# A nanobody against a DUF5667 domain-containing protein

The starting design was a 125-residue nanobody set against two helical stretches of a DUF5667 domain-containing protein from an Acidobacteriota bacterium. Every verdict on binding came from scoring the interfaces of predicted structures, so both structures and outcomes were computed, not measured.

Target: MKRLLLIPLLCSVSFGAPADKKDSPEQQSAARIEELKQKVARDSEKDLCIDSAELVRELVEEFDFRMSATKLEAAQQALTDIGTYADKARDGAKNTHHKLKQAELTLHKASRRLADIAQSSAVENRAAIMAIVKRIEAADDEVLNQLFKH

Starting binder: QVQLVESGGGLVQAGGSLRLACIASGRTSNIVIIAWFRQAPGKEREFVAAIKWKTGITYYGESVKGRFTISRDNAKNTVYLQMNRLKPEDTAVYFCAAKVDTPDDDDGGPYFRFWGQGTQVTVSS

In silico complex, binder last:
């Protein structure tokens, strides 16, 4: 019984209406995050790096929003996800030359942005946030390594 | 916003050494990467080496790896290219270039936005 096959088609079509109407910024961001996660899950070697890098950028803003709204469990999940998709971008970079300049720019800005968020955060949260910043930086460095191989 | 000036080029015998300098001025706090490129007559511009401005992580083109060393002196806003065991095929105009952090809507521009005028390196056999 595979009635759930319609759910993937609905996700790939993005719910029929843009999430920009009456939805809150929180709901629009969550929908966009889920869409990007599905895209990354389907990615070939060519697109894994750039799509993971874009997801990292979106998750950094999701993290900031949840921290600002004092939604700490959701913020922690977003922070964990940043690390996961930074690692996917790093691994994906090793298998492609596609859009490496764009991925580098995206990852660099995301690492800078998250580091700024860490500095404005409560002292007890900074180490956890900076640990994820280092994973984005490691991904950026791998993209640079592949970008300059030629 | 960022100005780059190369120096240290010249004529050298094969097997010799030269040290190029790239001096940065202007809004140098925005610099992310300094890179060296070279272009021989009638050829495409070729990546030589790069260094991350703040961390010192380095990258090398395959044709120069093991012979060339890129380094920085942040106090002088200068990046050096030490070129050892030079070959006639290293003959080119050498350019330094900077990748900078830019505000939001400048991401559409070239990856290396600022370039020096170049310095000639000639390696005779």
């Amino acid at each position: 019984m595979k009635r759930l096959l319609l759910i993937p088609l609905l996700c790939s079509v993005s719910f029929g209406a843009p999430a920009d109407k009456k939805d809150s910024p929180e709901q629009q961001s969550a929908a966009r995050i889920e869409e990007l996660k599905q895209k990354v899950a389907r990615d070939s070697e060519k697109d894994l790096c750039i799509d993971s890098a874009e997801l990292v950028r979106e998750l950094v803003e999701e993290f900031d929003f949840r921290m600002s709204a004092t939604k700490l469990e959701a913020a922690q999940q977003a922070l964990t996800d940043i690390g996961t998709y930074a690692d996917k971008a790093r691994d994906g970079a090793k298998n492609t030359h596609h859009k490496l300049k764009q991925a580098e720019l995206t990852l660099h800005k995301a690492s800078r942005r998250l580091a700024d968020i860490a500095q404005s955060s409560a002292v007890e949260n900074r180490a956890a946030i900076m640990a994820i910043v280092k994973r984005i930086e490691a991904a950026d460095d791998e993209v640079l390594n592949q970008l300059f191989k030629h | 916003q960022v100005q780059l000036v190369e120096s240290g080029g010249g004529l050298v015998q094969a097997g010799g050494s030269l040290r190029l300098a790239c001096i940065a001025s202007g809004r140098t706090s925005n610099i992310v990467i300094i890179a060296w490129f070279r272009q021989a007559p009638g050829k495409e511009r070729e990546f030589v080496a790069a260094i991350k401005w703040k961390t010192g992580i380095t990258y090398y083109g395959e044709s120069v790896k093991g012979r060339f060393t890129i380094s920085r002196d942040n106090a002088k806003n200068t990046v050096y290219l030490q070129m050892n065991r030079l070959k006639p095929e290293d003959t080119a105009v050498y350019f330094c270039a900077a990748k900078v952090d830019t505000p939001d809507d400048d991401d559409g521009g070239p990856y290396f936005r600022f370039w020096g005028q170049g310095t000639q390196v000639t390696v005779s056999s």

Numbering runs sequentially along each chain, without an antibody scheme.

At one stretch, the binder's Tyr111 lay against the target's Lys101, Glu104, Leu105 and Leu147, and Val32 rested on target His108. Binder Lys99, Asp101 and Asp107 formed salt bridges with target Glu104, Arg112 and Lys109, respectively. At the other, the binder's Ile33, Phe47, Ala50, Tyr59 and Phe112 gathered around the target's Leu144 and Phe148, while Lys52 paired with target Asp140 and Asp141.

A script chose the mutations, applying each round to the best design so far, called the template.

## The charged contacts of CDR3

Round 1 made p.Asp101Leu in the binder. The aspartate had hydrogen-bonded to the target's His108 and formed a salt bridge with its Arg112. With this mutation, predicted affinity fell sharply, and the complex could not be modelled with confidence. Leucine is similar in size but has no charge and accepts no hydrogen bonds, so it probably left those polar groups without a partner.

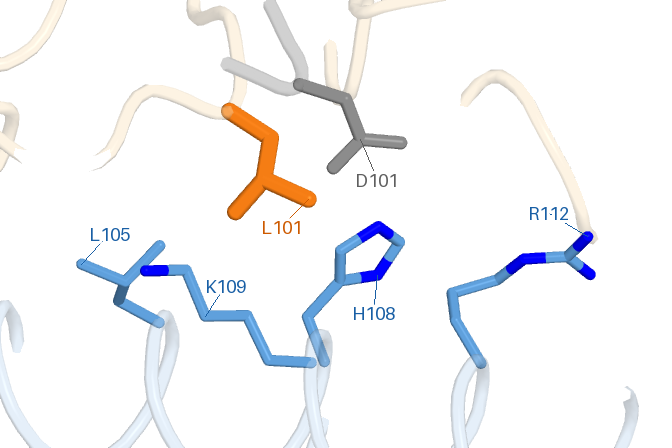
The p.Asp101Leu site, with the old side chain in gray, the new one in orange, and target Leu105, His108, Lys109 and Arg112 in blue. Dashes in these pictures mark polar contacts in a single prediction; some don't hold up in repeat predictions, and the text doesn't count them.

Round 2 made p.Lys99Arg, where the lysine had paired with the target's Glu104. The change was predicted to help binding, and the variant became the template. Arginine kept the salt bridge and also reached target Leu105. Its longer, flat-ended side chain probably covered more surface while supplying the same charge.

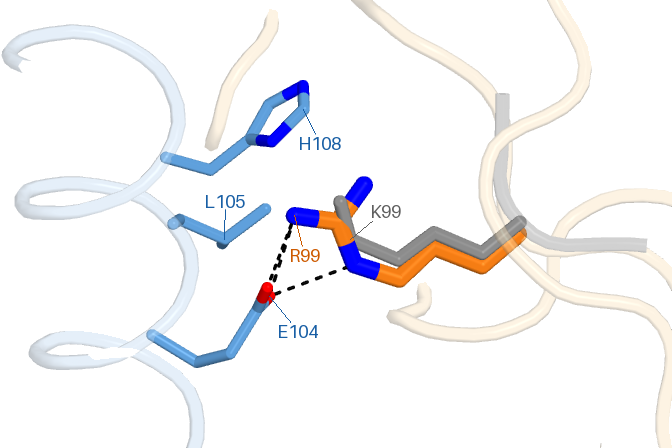
The p.Lys99Arg site beside target Glu104, Leu105 and His108.

Round 3 combined p.Lys52His + p.Asp101Thr + p.Asp107Tyr + p.Tyr111Trp. Lys52 had touched the target's Asp141 and Leu144, Asp101 its His108 and Arg112, and Tyr111 its usual four partners; Asp107 no longer had a steady contact. In comparison to the template, this binder showed a large loss of predicted affinity and had no reliable placement. Removing two salt bridges while enlarging a closely surrounded ring may explain it, though the effects could not be separated.

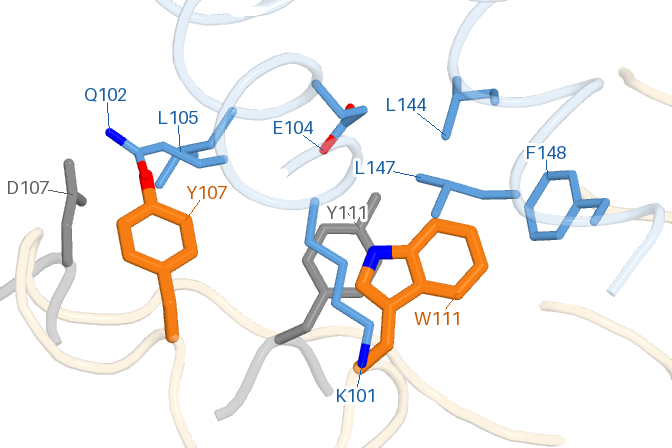
The p.Tyr111Trp and p.Asp107Tyr sites, with target residues including Lys101, Glu104, Leu105 and Leu147.

## CDR2 and the middle of CDR3

Round 4 combined p.Ala50Ile + p.Pro103Asp + p.Asp104His. Ala50 had rested on the target's Phe148, and the other two had grazed its Lys109. As a result of these mutations, computed affinity decreased greatly. Ile50 still met Phe148, and His104 made a backbone hydrogen bond to Lys109. However, the binder's Tyr59 lost target Phe148 and Tyr111 lost target Leu147, despite small gains elsewhere. Branched isoleucine may have crowded its neighbours, or losing the proline may have loosened CDR3.

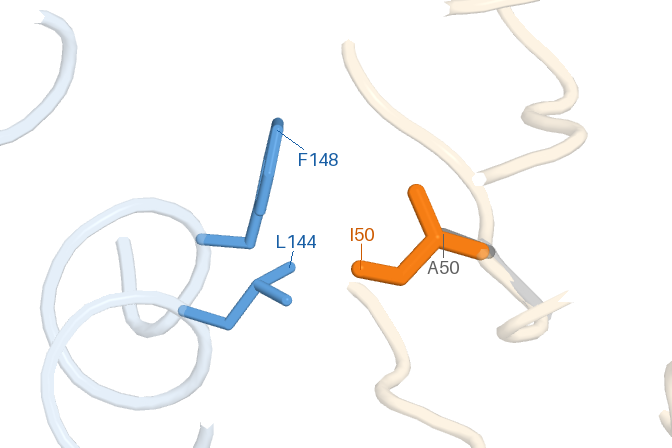
The p.Ala50Ile site beside target Leu144 and Phe148.

Round 5 combined p.Tyr59Trp + p.Gly108Pro + p.Pro110Asn. Tyr59 had covered the target's Leu144, Asn145 and Phe148, while the other two had no lasting contacts. Under these mutations, modelled affinity moved upward, and all three were carried forward. Trp59 kept those partners and added a hydrogen bond to Asn145. Pro108 settled against target Lys101, Gln102 and Leu105, while Asn110 stayed free. The binder's Asp106 also gained a salt bridge to target Lys109. A broader ring and a stiffer loop were both plausible contributors, but neither was tested alone.

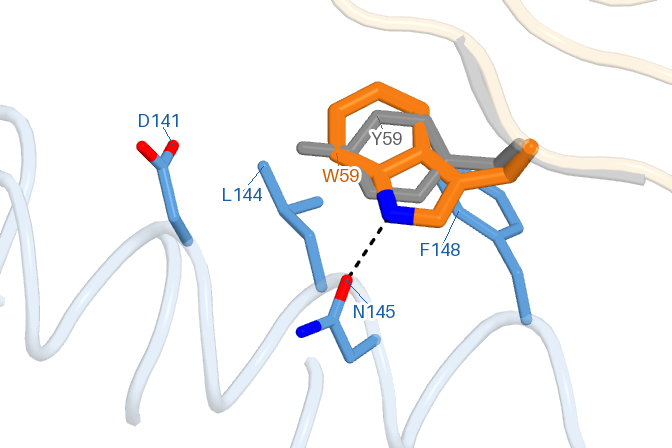
The p.Tyr59Trp site beside target Asp141, Leu144, Asn145 and Phe148.

## CDR3 along the Leu105 helix of the target

Round 6 combined p.Asp107Tyr + p.Pro108Val + p.Tyr111Trp. Asp107 had brushed the target's Leu105, and both Pro108 and Tyr111 had lain against it and its neighbours. In this variant, the binder's predicted hold was much weaker. Tyr107 still only skimmed Leu105, and both Val108 and Trp111 lost it. The tryptophan kept the hydrogen bond to target Glu104 but now reached Leu144 and Phe148, while the binder's Trp59 lost its bond to target Asn145. Uncovering the leucine probably cost more than the new contacts returned.

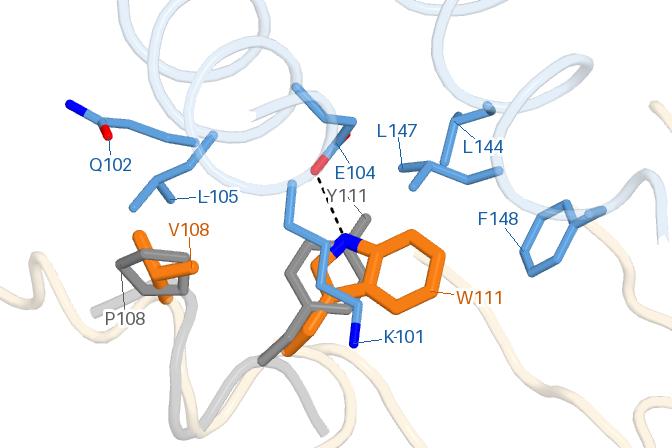
The p.Tyr111Trp and p.Pro108Val sites, with target residues including Lys101, Leu105, Leu144 and Phe148.

Round 7 made p.Asp105Glu, at a residue that had only grazed the target's Lys109. With this mutation, predicted affinity stayed about where it was, and the template was kept. Glu105 found no steady partner, although the binder's Asp104 and Asp106 picked up contacts. An exposed position apparently accepted either acid.

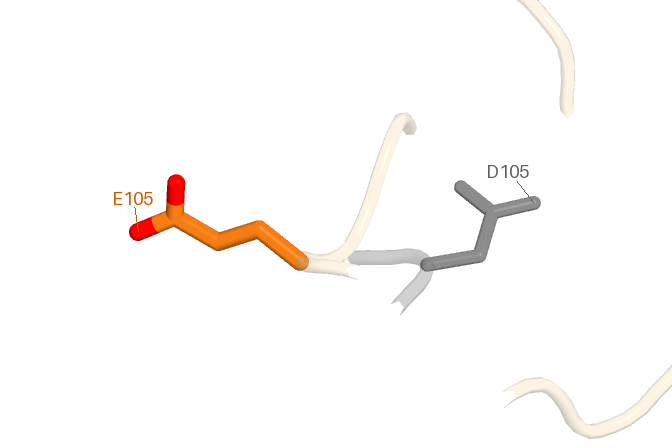
The p.Asp105Glu site, with no target residue near enough to draw.

Round 8 combined p.Trp59Tyr + p.Pro103Leu + p.Asp107Val + p.Tyr111Asn. Trp59 had hydrogen-bonded to the target's Asn145, Pro103 had a backbone hydrogen bond with its Lys109, Asp107 had brushed its Leu105, and Tyr111 had bridged both helical stretches. The combination was predicted to hurt binding badly, leaving the binder's position uncertain. Tyrosine at 59 had allowed a complex earlier, so the missing ring at 111 was a likelier cause.

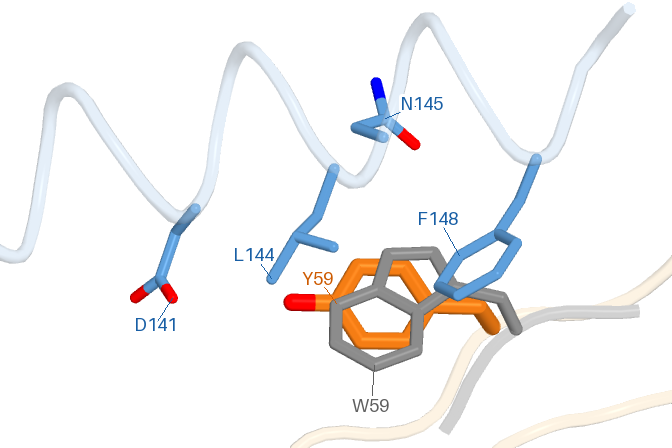
The p.Trp59Tyr site beside target Asp141, Leu144, Asn145 and Phe148.

## The edges of CDR1 and CDR2

Round 9 made p.Asn30Ile, at a residue with no regular target contact. In comparison to the template, this binder showed essentially no change in predicted affinity, and it was not adopted. Isoleucine made no contact either, so its hydrophobic surface presumably had nothing to bury against.

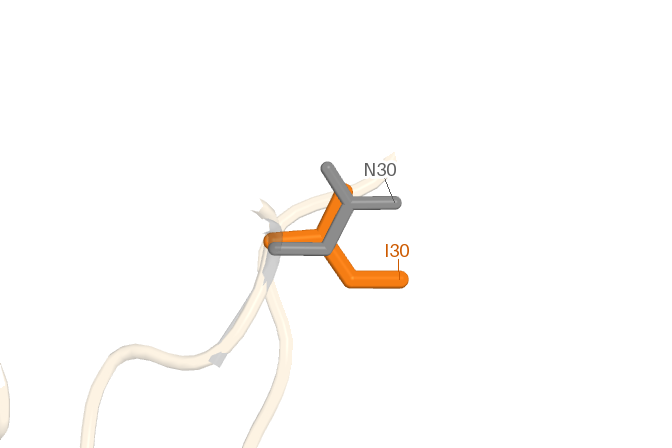
The p.Asn30Ile site, with no target residue within drawing range.

Round 10 made p.Ile57Gly, removing a side chain that had just reached the target's Asp141. After this mutation, computed affinity held roughly steady, and the template stayed. The glancing contact disappeared, suggesting that it had been worth little.

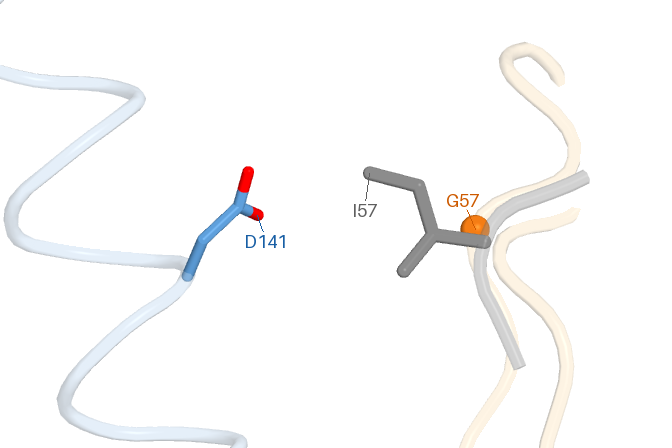
The p.Ile57Gly site beside target Asp141.

## Contacts with the acidic residues and Phe148 of the target

Round 11 combined p.Val32Ala + p.Ala50Gly + p.Arg99Tyr + p.Pro103Trp. The old residues had met the target's His108, Phe148, Glu104 and Lys109, respectively. Under these mutations, predicted affinity moved far downward, and no trustworthy complex emerged. Two packing side chains shrank, a salt bridge became impossible, and a bulky ring replaced a proline; any of these could have contributed.

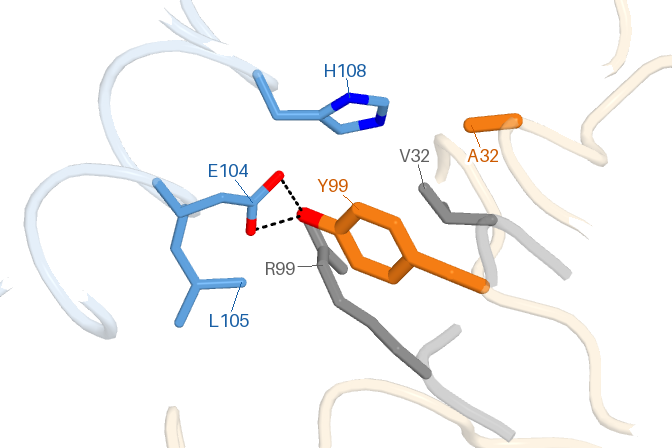
The p.Arg99Tyr and p.Val32Ala sites beside target Glu104, Leu105 and His108.

Round 12 combined p.Lys52Asp + p.Pro103Ile + p.Tyr111Lys. Lys52 had paired with the target's Asp140 and Asp141, Pro103 had bonded with its Lys109, and Tyr111 had covered its Leu105 and Leu147. In this variant, the modelled hold was far weaker, with no dependable binding mode. An acid facing two acids would be expected to repel them, and lysine was probably a poor substitute for a ring over leucines.

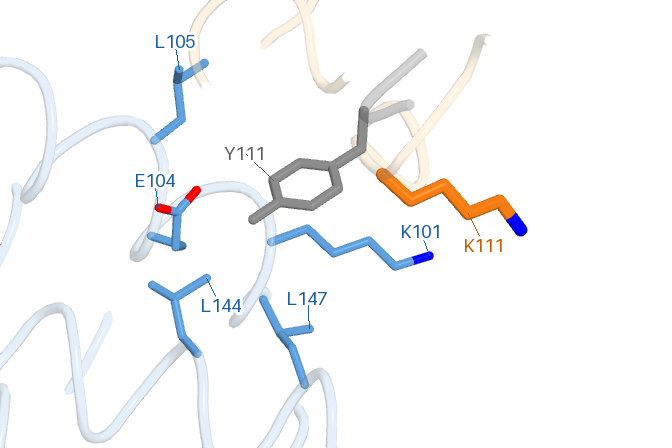
The p.Tyr111Lys site beside target Lys101, Glu104, Leu105, Leu144 and Leu147.

Round 13 combined p.Lys52Tyr + p.Trp59Arg + p.Asp106Lys. Lys52 had engaged the target's two aspartates, Trp59 its Leu144, Asn145 and Phe148, and Asp106 its Lys109. With these mutations, predicted affinity fell steeply, and the binder could not be confidently placed. The likely reasons were two lost charge pairings, a lost aromatic surface, and a new lysine near the target's own.

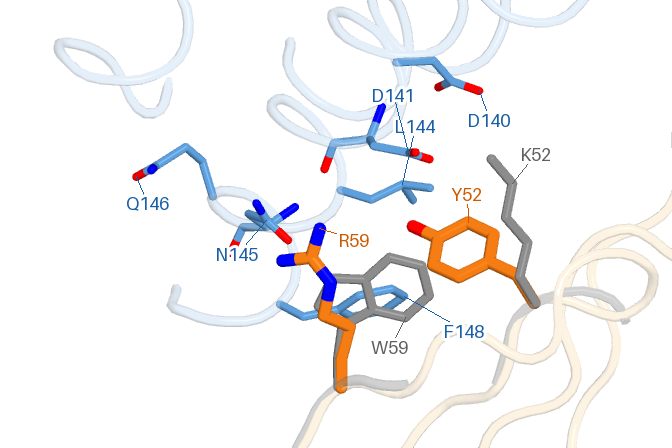
The p.Trp59Arg and p.Lys52Tyr sites, with the variant laid onto the template's pose, beside target residues including Asp140, Asp141, Leu144 and Phe148.

Round 14 combined p.Ala50Met + p.Lys54Gly + p.Ile57Gly + p.Asp105Glu. Ala50 had touched the target's Phe148, Lys54 had no steady partner, and Ile57 and Asp105 had skimmed target Asp141 and Lys109. The change was predicted to help binding, and all four mutations entered the template.

Met50 reached both Leu144 and Phe148 of the target, while the other three new residues made no lasting contact. The binder's Phe37 joined in at Phe148. Trp59 gave up Phe148 and its bond to Asn145, instead lying on target Asp141 and hydrogen-bonding to its backbone. Flexible methionine may have filled space that branched isoleucine suited less well. The mutations at 57 and 105 had been neutral alone, but Met50 was never separated from them or from Gly54.

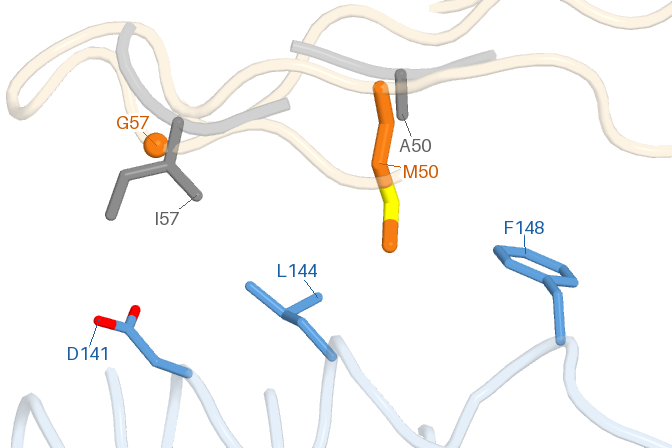
The p.Ala50Met and p.Ile57Gly sites beside target Asp141, Leu144 and Phe148.

## The aromatic end of CDR3

Round 15 made p.Tyr111Asn alone. The tyrosine had lain against the target's Lys101, Glu104, Leu105 and Leu147 and hydrogen-bonded to Glu104. In comparison to the template, this binder showed a severe loss of predicted affinity and no convincing pose. Asparagine can form hydrogen bonds but probably lacked the reach and surface to span both stretches. This mutation could thus have accounted for round 8 by itself.

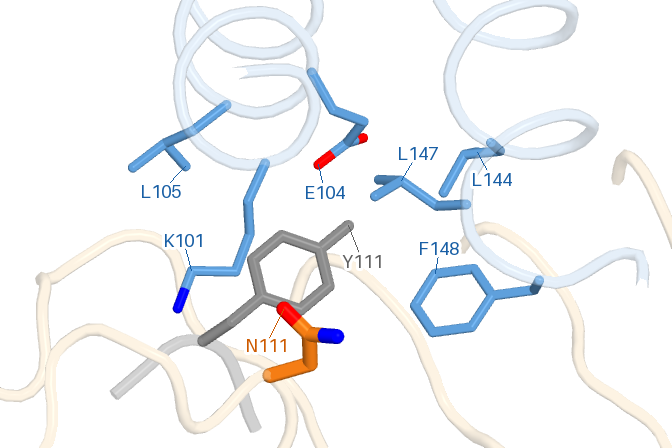
The p.Tyr111Asn site, with target residues including Lys101, Glu104, Leu105 and Leu147.

Round 16 combined p.Ile33Val + p.Asp101Ser + p.Thr102Val + p.Tyr111Phe. Ile33 had met the target's Leu144, Thr102 had grazed its Lys109, and Asp101 and Tyr111 had hydrogen-bonded to its His108 and Glu104. As a result of these mutations, computed affinity decreased, though less drastically than in round 15. Both valines kept the earlier contacts and Phe111 kept all four packing partners, but both hydrogen bonds were gone. The binder's Trp59 and Asp106 also lost hydrogen bonds, to target Asp141 and Gln102. The ring probably preserved the pose, while the missing polar contacts lowered predicted binding.

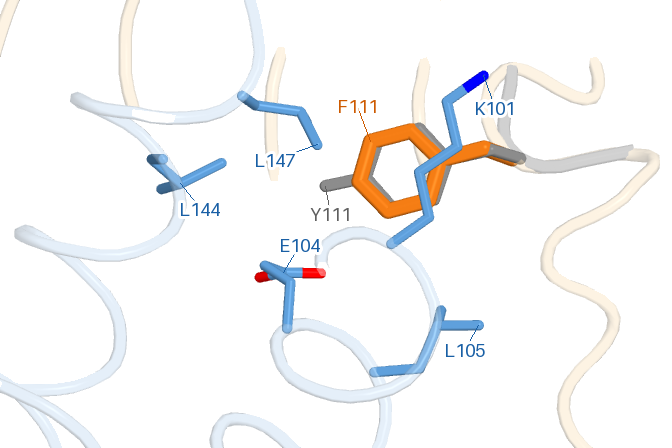
The p.Tyr111Phe site beside target Lys101, Glu104, Leu105, Leu144 and Leu147.

Round 17 combined p.Val32Trp + p.Pro108Ser + p.Tyr111Trp + p.Phe112Tyr. Val32 had rested on the target's His108, Pro108 and Tyr111 on the patch around its Leu105, and Phe112 on its Phe148. Under these mutations, predicted affinity dropped a long way, and the modelled arrangement became unreliable. Three larger side chains may have crowded the interface while serine loosened the loop.

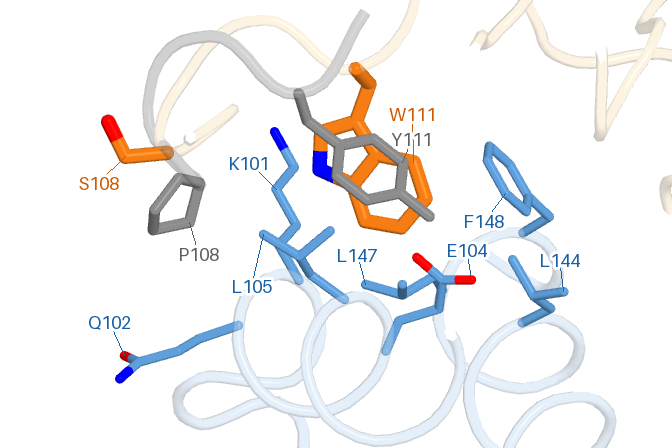
The p.Tyr111Trp and p.Pro108Ser sites, with target residues including Lys101, Gln102, Leu105 and Leu147.

## The whole interface

The best design came from round 14 and carried p.Ala50Met + p.Lys54Gly + p.Ile57Gly + p.Tyr59Trp + p.Lys99Arg + p.Asp105Glu + p.Gly108Pro + p.Pro110Asn. Its interface was confidently modelled, and its predicted binding was far better than that of the starting design.

Final binder: QVQLVESGGGLVQAGGSLRLACIASGRTSNIVIIAWFRQAPGKEREFVAMIKWGTGGTWYGESVKGRFTISRDNAKNTVYLQMNRLKPEDTAVYFCAARVDTPDEDDPGNYFRFWGQGTQVTVSS

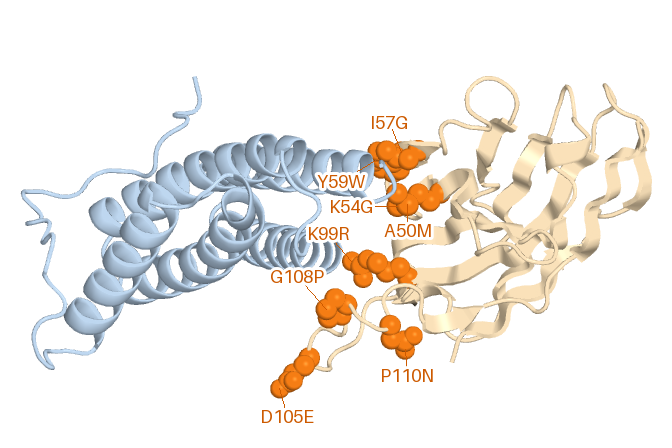
The whole final complex, with the target in pale blue, the binder in pale orange, and side chains that differ from the start as orange spheres.

The predictions favored hydrophobic cover for two patches of the target. Around its Leu105 and Leu147, they favored Tyr111 on the binder, offering both a ring and a hydroxyl for target Glu104, with Pro108 nearby. Around its Leu144 and Phe148, the best design placed flexible Met50 and broad Trp59 among Ile33, Phe37, Phe47 and Phe112. The gains involving 50, 59 and 108 came only in combinations.

They also favored complementary polar partners: binder Arg99 for target Glu104, Lys52 for Asp140 and Asp141, Asp101 for His108, and Asp106 for Lys109. Single mutations supported the choices at 99 and 101 directly, while binder positions 30, 57 and 105 tolerated the substitutions tried.

The clearest things to avoid were a small polar residue at 111 and leucine at 101. Tryptophan at 111, loss of Lys52 and replacement of Pro103 also appeared only in designs predicted to bind far worse, though always alongside other mutations.